The surface this binder covered, on a hemerythrin-like domain-containing protein from unclassified Betaproteobacteria, was made of two helical stretches and a loop near the start of the chain. It mixed greasy side chains with polar and charged ones. Every structure and change in binding described here came from computation, and none was measured.

The target: MEQSLWESTWNSDMAFGIPELDDEHRSLVARINDLNHAIAMGLEPDKLELLLTQIFEEALVHFTHEESVLAQAKYPLLKGHALLHERLKAELENVAHQCHCLEDLNLWAEYGLLVRQLFCDHLLDEVKRYSEFHRV

The starting design, a minibinder of 85 residues: MSEEEVREMWERVFYLLGKLREAAEEGKEKKVRATLYLIAFLLKSIIEAEYPDDPEKAEEVFEGVKKVLDKILEEILEEIRRRKQ

Predicted complex (target, then binder):
Amino acid sequence: MEQSLWESTWNSDMAFGIPELDDEHRSLVARINDLNHAIAMGLEPDKLELLLTQIFEEALVHFTHEESVLAQAKYPLLKGHALLHERLKAELENVAHQCHCLEDLNLWAEYGLLVRQLFCDHLLDEVKRYSEFHRV
Amino acid sequence: MSEEEVREMWERVFYLLGKLREAAEEGKEKKVRATLYLIAFLLKSIIEAEYPDDPEKAEEVFEGVKKVLDKILEEILEEIRRRKQ
């Protein structure tokens, strides 16, 4: 069963519980949805590449901010968390390279889905790990 | 969202339904999944445009659509796999 195929919006399972980070997560999910909507409408590859680049740059800023917030909270798993961010950055950069000059709409759809899955899976995993740290 | 934008999304849905049928006939499972994903995304956008002030209602309506899409996907993939041996 393709359980995650239809999920397209931010939901409460993605709530970190820190308002400024949750707002950034909502923004990133919305930007990824904007990309996938543009792919579905068949917009020109230059527009799709621009949207993808904007997602990547927004993600970089977000990861830096999130690491700073978690450092101030003395989150004990911060080093491992930062390594996961480095892996995600590399995966997103690889997607951007694969999508450079890409005209095949079906491949764009596969990459749009991949970007959504990469970010949402990371988000759900980091929320779970953080909630275990704050368990009383 | 304007009526013209919603109509354009419907026209795109019909176009993609044709592409879905072609992908299914060609037995291209990845193409079937990708095409159906795009259709689902447009249908969600159309539903949200219908209920701009009631996101809970939009989600309820889309839950029904997801069940139909799941069945369509399953049937297409089963038929493709049946044909492969």

The binder's second helix lay across the site, with the first helix reaching the target's His37, Ala40 and Met41, and the third meeting its Trp6 and Glu7. Each trial was compared with the best design so far, which we'll call the baseline.

## Trial 1: Positions 12, 16 and 38

Together, R12Q, L16E and L38V were likely a large setback. The binder's Arg12 had hydrogen-bonded to the backbone of the target's Ala40, which Leu16 grazed and Leu38 packed against. The variant could not be placed reliably. Shortening two side chains and adding a charge may have undermined this patch, though no single mutation could be blamed.

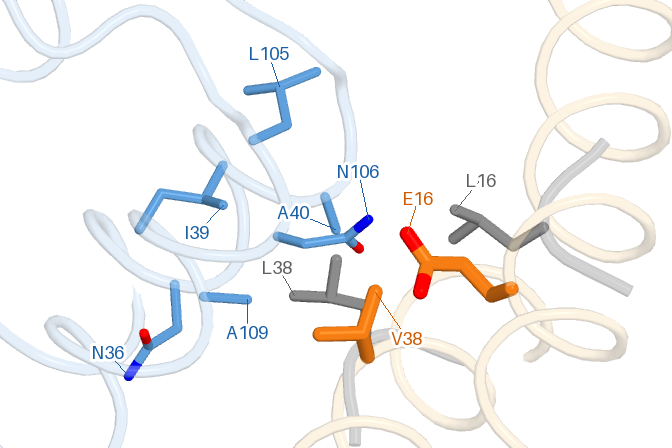
L38V and L16E near the target's Ile39, Ala40 and Ala109, with old side chains gray, new ones orange and target residues blue. These views use one predicted model apiece and draw its polar contacts as dashes; the discussion ignores those that don't recur across predictions.

## Trial 2: Position 42

The mutation was L42R, and the predicted hold on the target became looser. Leucine, on the binder's second helix, had rested on the target's Ala40 and Met41; with arginine, the pose became uncertain. Those nonpolar neighbours presumably offered nothing to compensate for burying a charge.

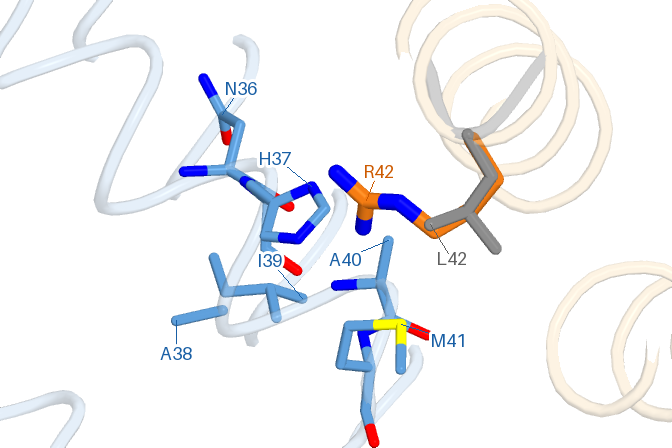
L42R laid onto the earlier pose, beside the target's Ala40 and Met41.

## Trial 3: Positions 9, 16 and 33

Modelling placed M9N, L16Y and R33G below the baseline. The binder's Met9 had packed on the target's His37 and Met41, Leu16 had brushed Ala40, and Arg33 had formed a salt bridge with Glu2. No dependable complex emerged. Lost packing, the lost bridge or glycine's tendency to loosen helices could each have contributed.

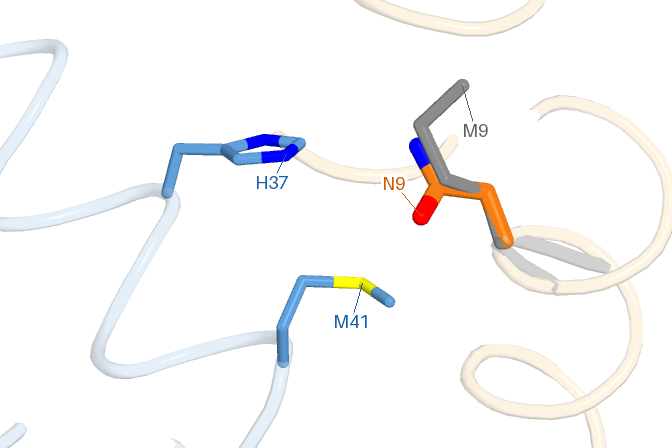
M9N laid onto the earlier pose, beside the target's His37 and Met41.

## Trial 4: Position 44

The binder was altered by K44R, and its predicted grip stayed about the same. Lysine had only skimmed the target's Ser8 and Thr9, and arginine skimmed Thr9. Trading one long, positive side chain for another at the rim apparently mattered little, so we kept the starting design.

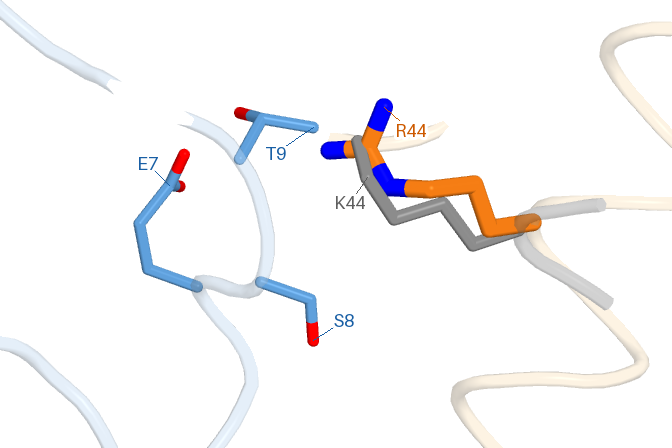
K44R near the target's Glu7, Ser8 and Thr9.

## Trial 5: Positions 9 and 12

M9Y with R12M was likely a major step backward. Both original residues, on the binder's first helix, had packed on the target's Met41, and the variant found no trustworthy pose. Methionine's side chain cannot donate arginine's hydrogen bond to the backbone of Ala40, which was one plausible cause.

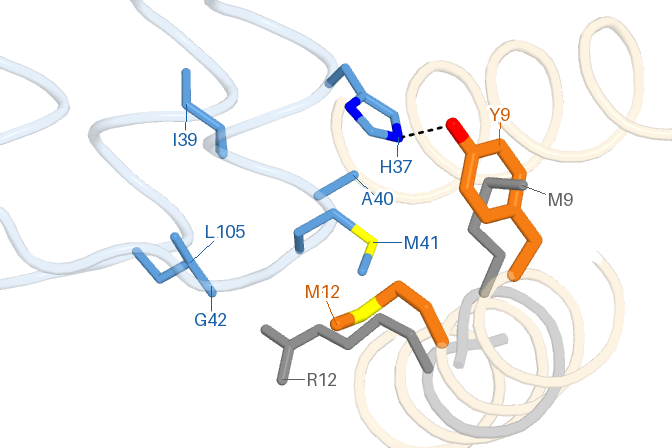
R12M and M9Y around the target's His37, Ala40 and Met41.

## Trial 6: Positions 12 and 37

Next came R12K and Y37W, and the computed hold was looser. The binder's Lys12 hydrogen-bonded to the backbone of the target's Met41 instead of Ala40. Trp37 kept tyrosine's packing and also reached the target's Trp6, Ser8 and Arg116, but lost the hydrogen bond to Asn36. Broader contact apparently did not make up for the altered hydrogen bonds.

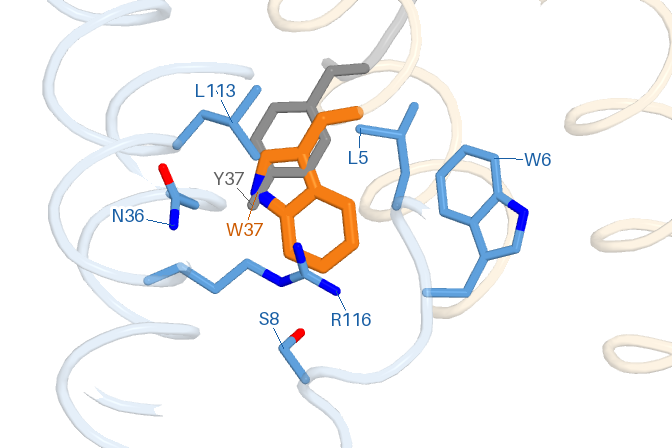
Y37W among the target's Leu5, Trp6, Asn36, Leu113 and Arg116.

## Trial 7: Positions 37 and 44

The prediction put Y37E and K44E far below the baseline. The binder's Tyr37 had lain against the target's Leu5, Asn36 and Leu113, while Lys44 was peripheral. No convincing pose remained. Replacing a ring between leucines with a carboxylate seemed the likelier trouble, although the mutations were not separated.

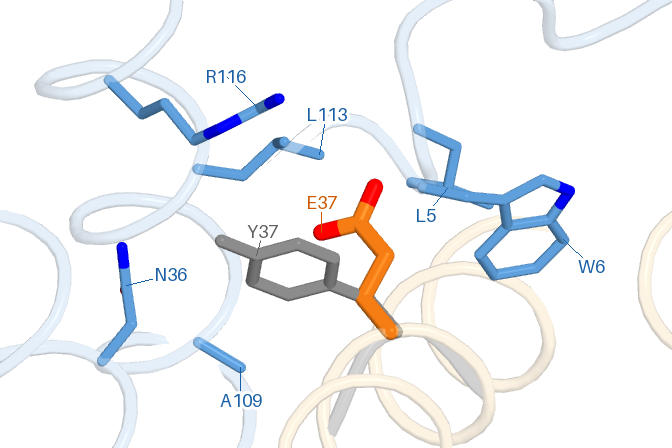
Y37E laid onto the earlier pose, near the target's Leu5, Asn36 and Leu113.

## Trial 8: Positions 8 and 9

With E8Y and M9Y, the binder's modelled grip tightened. Glu8 had hardly reached the target's Met41, whereas Tyr8 packed on it and hydrogen-bonded to its backbone. Tyr9 preserved methionine's packing and added a hydrogen bond to the target's His37. Tyrosine offers both a ring and a hydroxyl, which seemed to suit this partly polar patch.

Both mutations entered the baseline. Since tyrosine could be accommodated at position 9, suspicion in trial 5 shifted toward R12M.

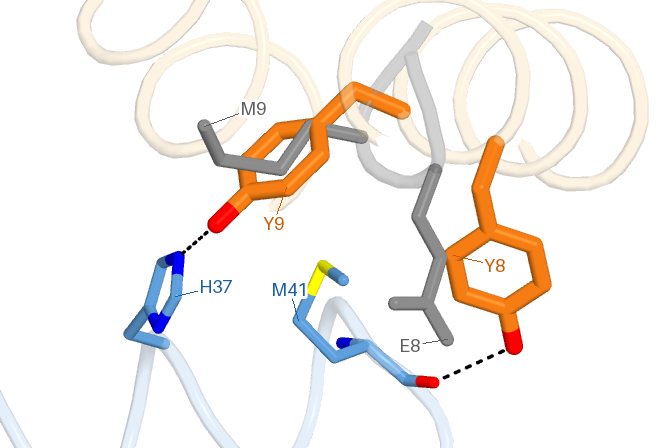
M9Y and E8Y beside the target's His37 and Met41.

## Trial 9: Positions 1, 31 and 70

M1P, K31R and D70N were likely a large improvement. On the binder's second helix, Lys31 had made only glancing contact with the target's Asn106 and Glu110; arginine packed on both and formed a salt bridge with Glu110. Position 1 still had no steady contact, Asn70 met the target's Trp6 as aspartate had, and Tyr9 lost its hydrogen bond.

Arginine's reach and broad charged tip offered the clearest explanation, though it was not tested alone. All three mutations were carried forward.

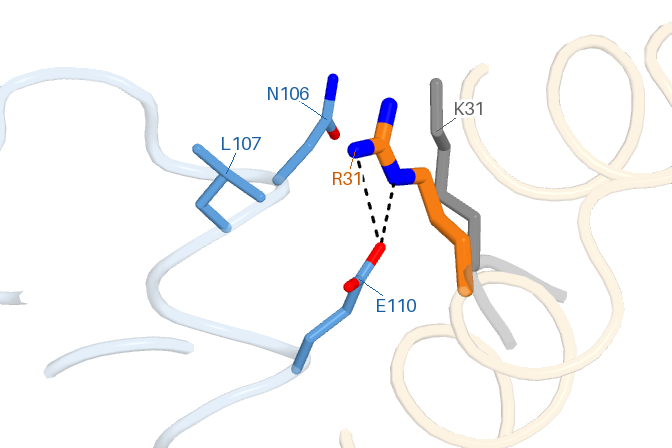
K31R beside the target's Asn106, Leu107 and Glu110.

## Trial 10: Positions 8 and 31

The mutations were Y8E and R31K, and the expected hold became much looser. Both restored starting residues. The binder's Glu8 gave up the packing and backbone hydrogen bond at the target's Met41, and Lys31 touched Asn106 without bridging to Glu110. The binder's Phe41 also slipped off His37. This supported Tyr8 and Arg31 as a pair, without showing which mattered more.

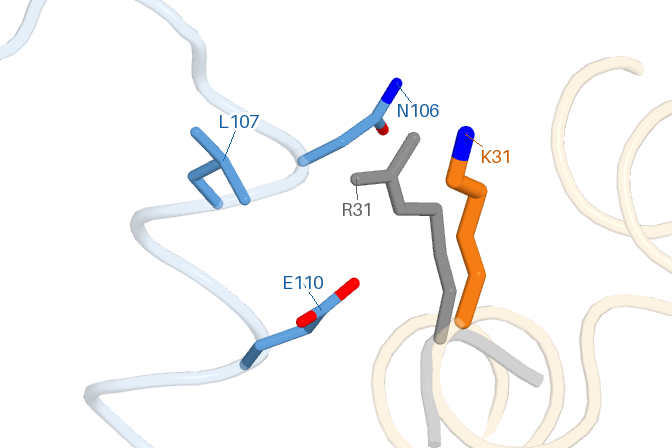
R31K beside the target's Asn106, Leu107 and Glu110.

## Trial 11: Positions 30, 31 and 63

In the calculations, K30Y, R31D and E63P fell far below the baseline. The binder's Lys30 had grazed the target's Glu110, Arg31 had paired with it, and Glu63 had sat near the like-charged Glu7. The variant's placement was unreliable. Aspartate would be expected to repel Glu110, and proline could have disrupted the third helix.

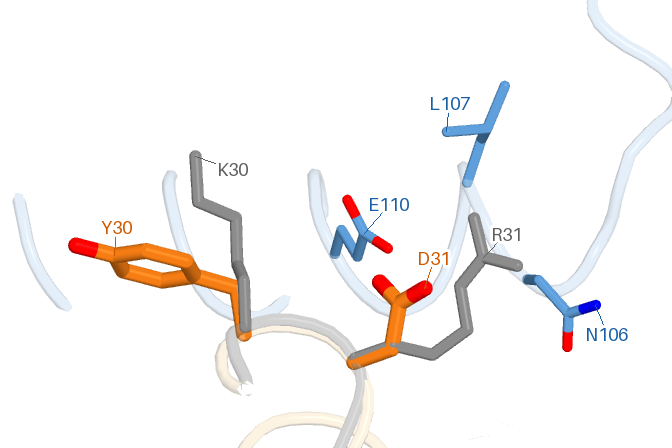
K30Y and R31D laid onto the earlier pose, near the target's Asn106 and Glu110.

## Trial 12: Positions 34, 66 and 69

The binder received A34H, K66F and L69M, and its predicted grip loosened sharply. Ala34 had nestled against the target's Ala109, Glu110 and Leu113. Histidine made new hydrogen bonds, including to Asn36 and Arg116, but the whole pose shifted. Phe66 lacked lysine's salt bridge to the target's Glu7, and the binder's Met69 and Leu36 no longer packed on Trp6. Crowding at position 34 may have displaced the binder, costing more than the new bonds repaid.

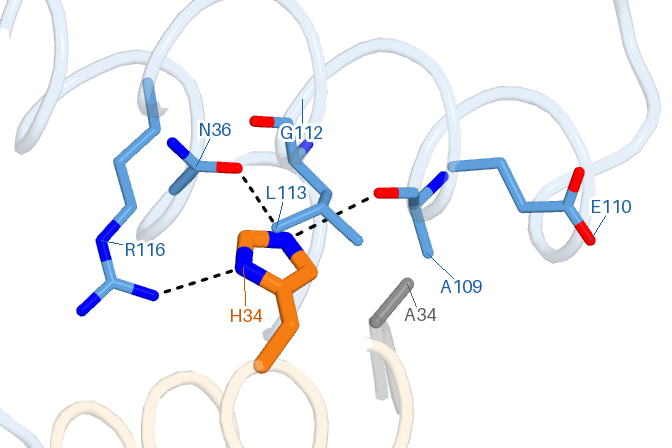
A34H among the target's Asn36, Ala109, Leu113 and Arg116.

## Trial 13: Positions 16 and 33

L16A with R33A was likely a severe setback. The binder's Leu16 had lightly touched the target's Ala40, and Arg33 had bridged to Glu2. Trimming both left no credible pose. Those modest contacts did not readily explain so large an effect; leucine may also have supported the binder's own fold.

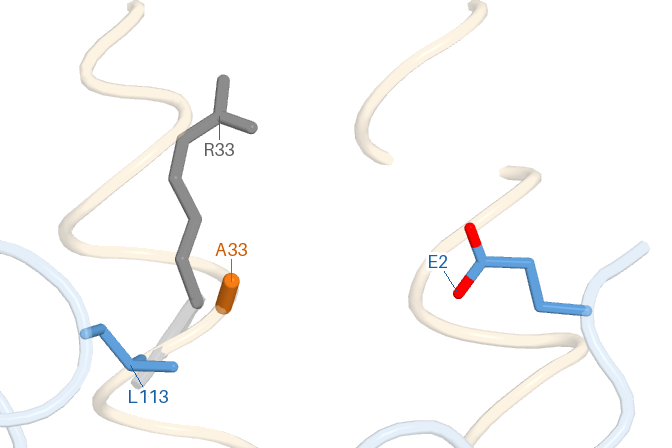
R33A near the target's Glu2 and Leu113.

## Trial 14: Position 41

The mutation was F41V, and the predicted hold became tighter. Phenylalanine, on the binder's second helix, had touched the target's Ser8, Asn33, Asn36 and His37; valine packed only on His37. Less contact did not itself explain the gain, but a smaller side chain may have let the helix settle against this polar patch. Val41 joined the baseline.

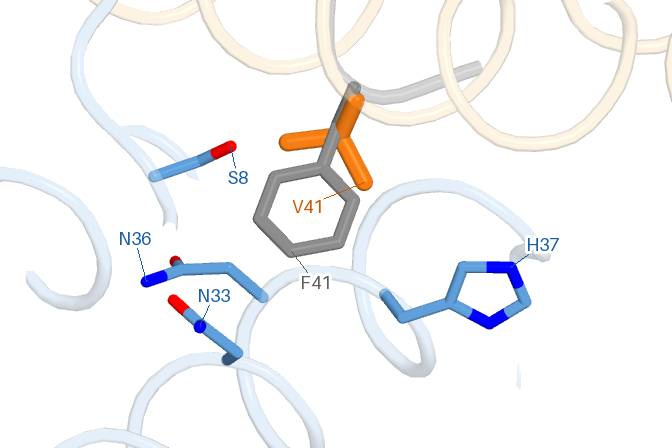
F41V near the target's Ser8, Asn33, Asn36 and His37.

## Trial 15: Position 38

Modelling ranked L38F far below the baseline. Phenylalanine kept leucine's contacts with the target's Asn36, Ile39, Ala40 and Ala109, and reached Gly112 too. However, the binder's Tyr37 lost a hydrogen bond to Arg116, and its Leu42 came off Met41. The ring was probably too bulky, prying its neighbours away.

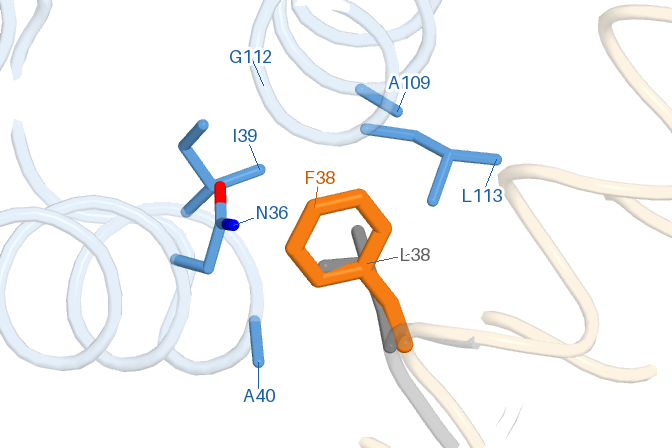
L38F among the target's Ile39, Ala40, Ala109 and Gly112.

## Trial 16: Positions 41 and 66

The binder was changed by V41H and K66R, and its computed grip loosened. His41 packed on the target's Asn33 and Asn36 instead of His37, and the binder's Ser45 lost its hydrogen bond to His37. Arg66 stayed on the target's Trp6 but dropped the salt bridge to Glu7. Either mutation could have been responsible, though the result fitted the idea that rings suited position 41 less well.

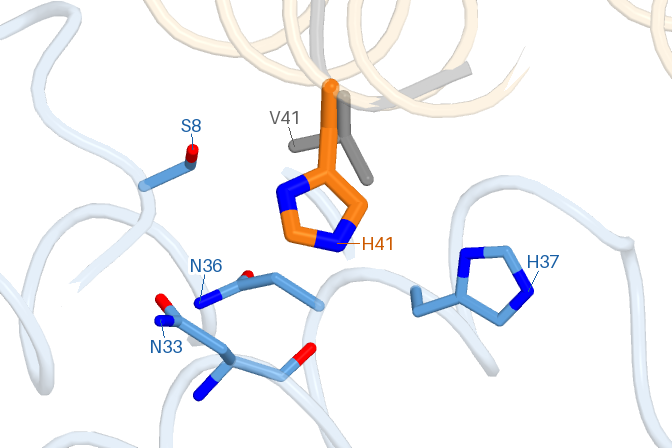
V41H near the target's Asn33, Asn36 and His37.

## What the target wanted

The best design came from trial 14. It carried M1P, E8Y, M9Y, K31R, F41V and D70N, and was predicted to bind far better than the start, with a confidently modelled interface.

Its sequence: PSEEEVRYYWERVFYLLGKLREAAEEGKEKRVRATLYLIAVLLKSIIEAEYPDDPEKAEEVFEGVKKVLNKILEEILEEIRRRKQ

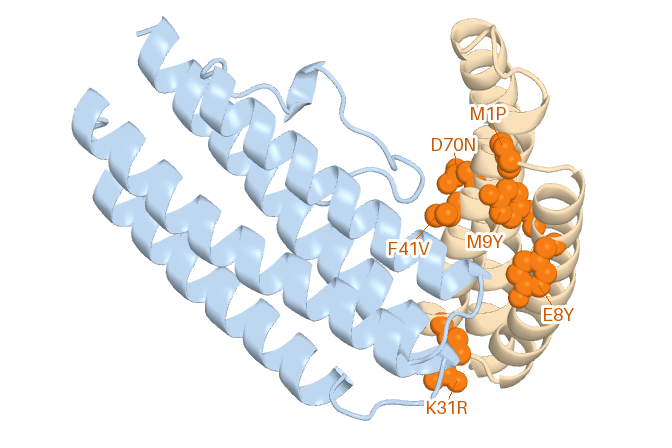
The final complex, with the target pale blue, the binder pale orange and side chains that differ from the start as orange spheres.

On the binder's first helix, the predictions favored tyrosines at 8 and 9 and arginine at 12, packing around the target's Met41, with Tyr8 and Arg12 bonding to its nearby backbone. On the second, they favored arginine at 31 facing Glu110, tyrosine at 37, leucines at 38 and 42, and small side chains at 34 and 41. The binder's Leu36, Ala40, Leu69 and Leu73 gathered around the target's Trp6, while Lys66 paired with Glu7.

The clearest things to avoid, each tested alone, were arginine at 42 and phenylalanine at 38 or 41. Grouped mutations also cautioned against acidic residues at 31 and 37, and against disturbing Leu16 and Arg33 together. Across these models, close fit and well-placed polar partners seemed to count for more than extra contact.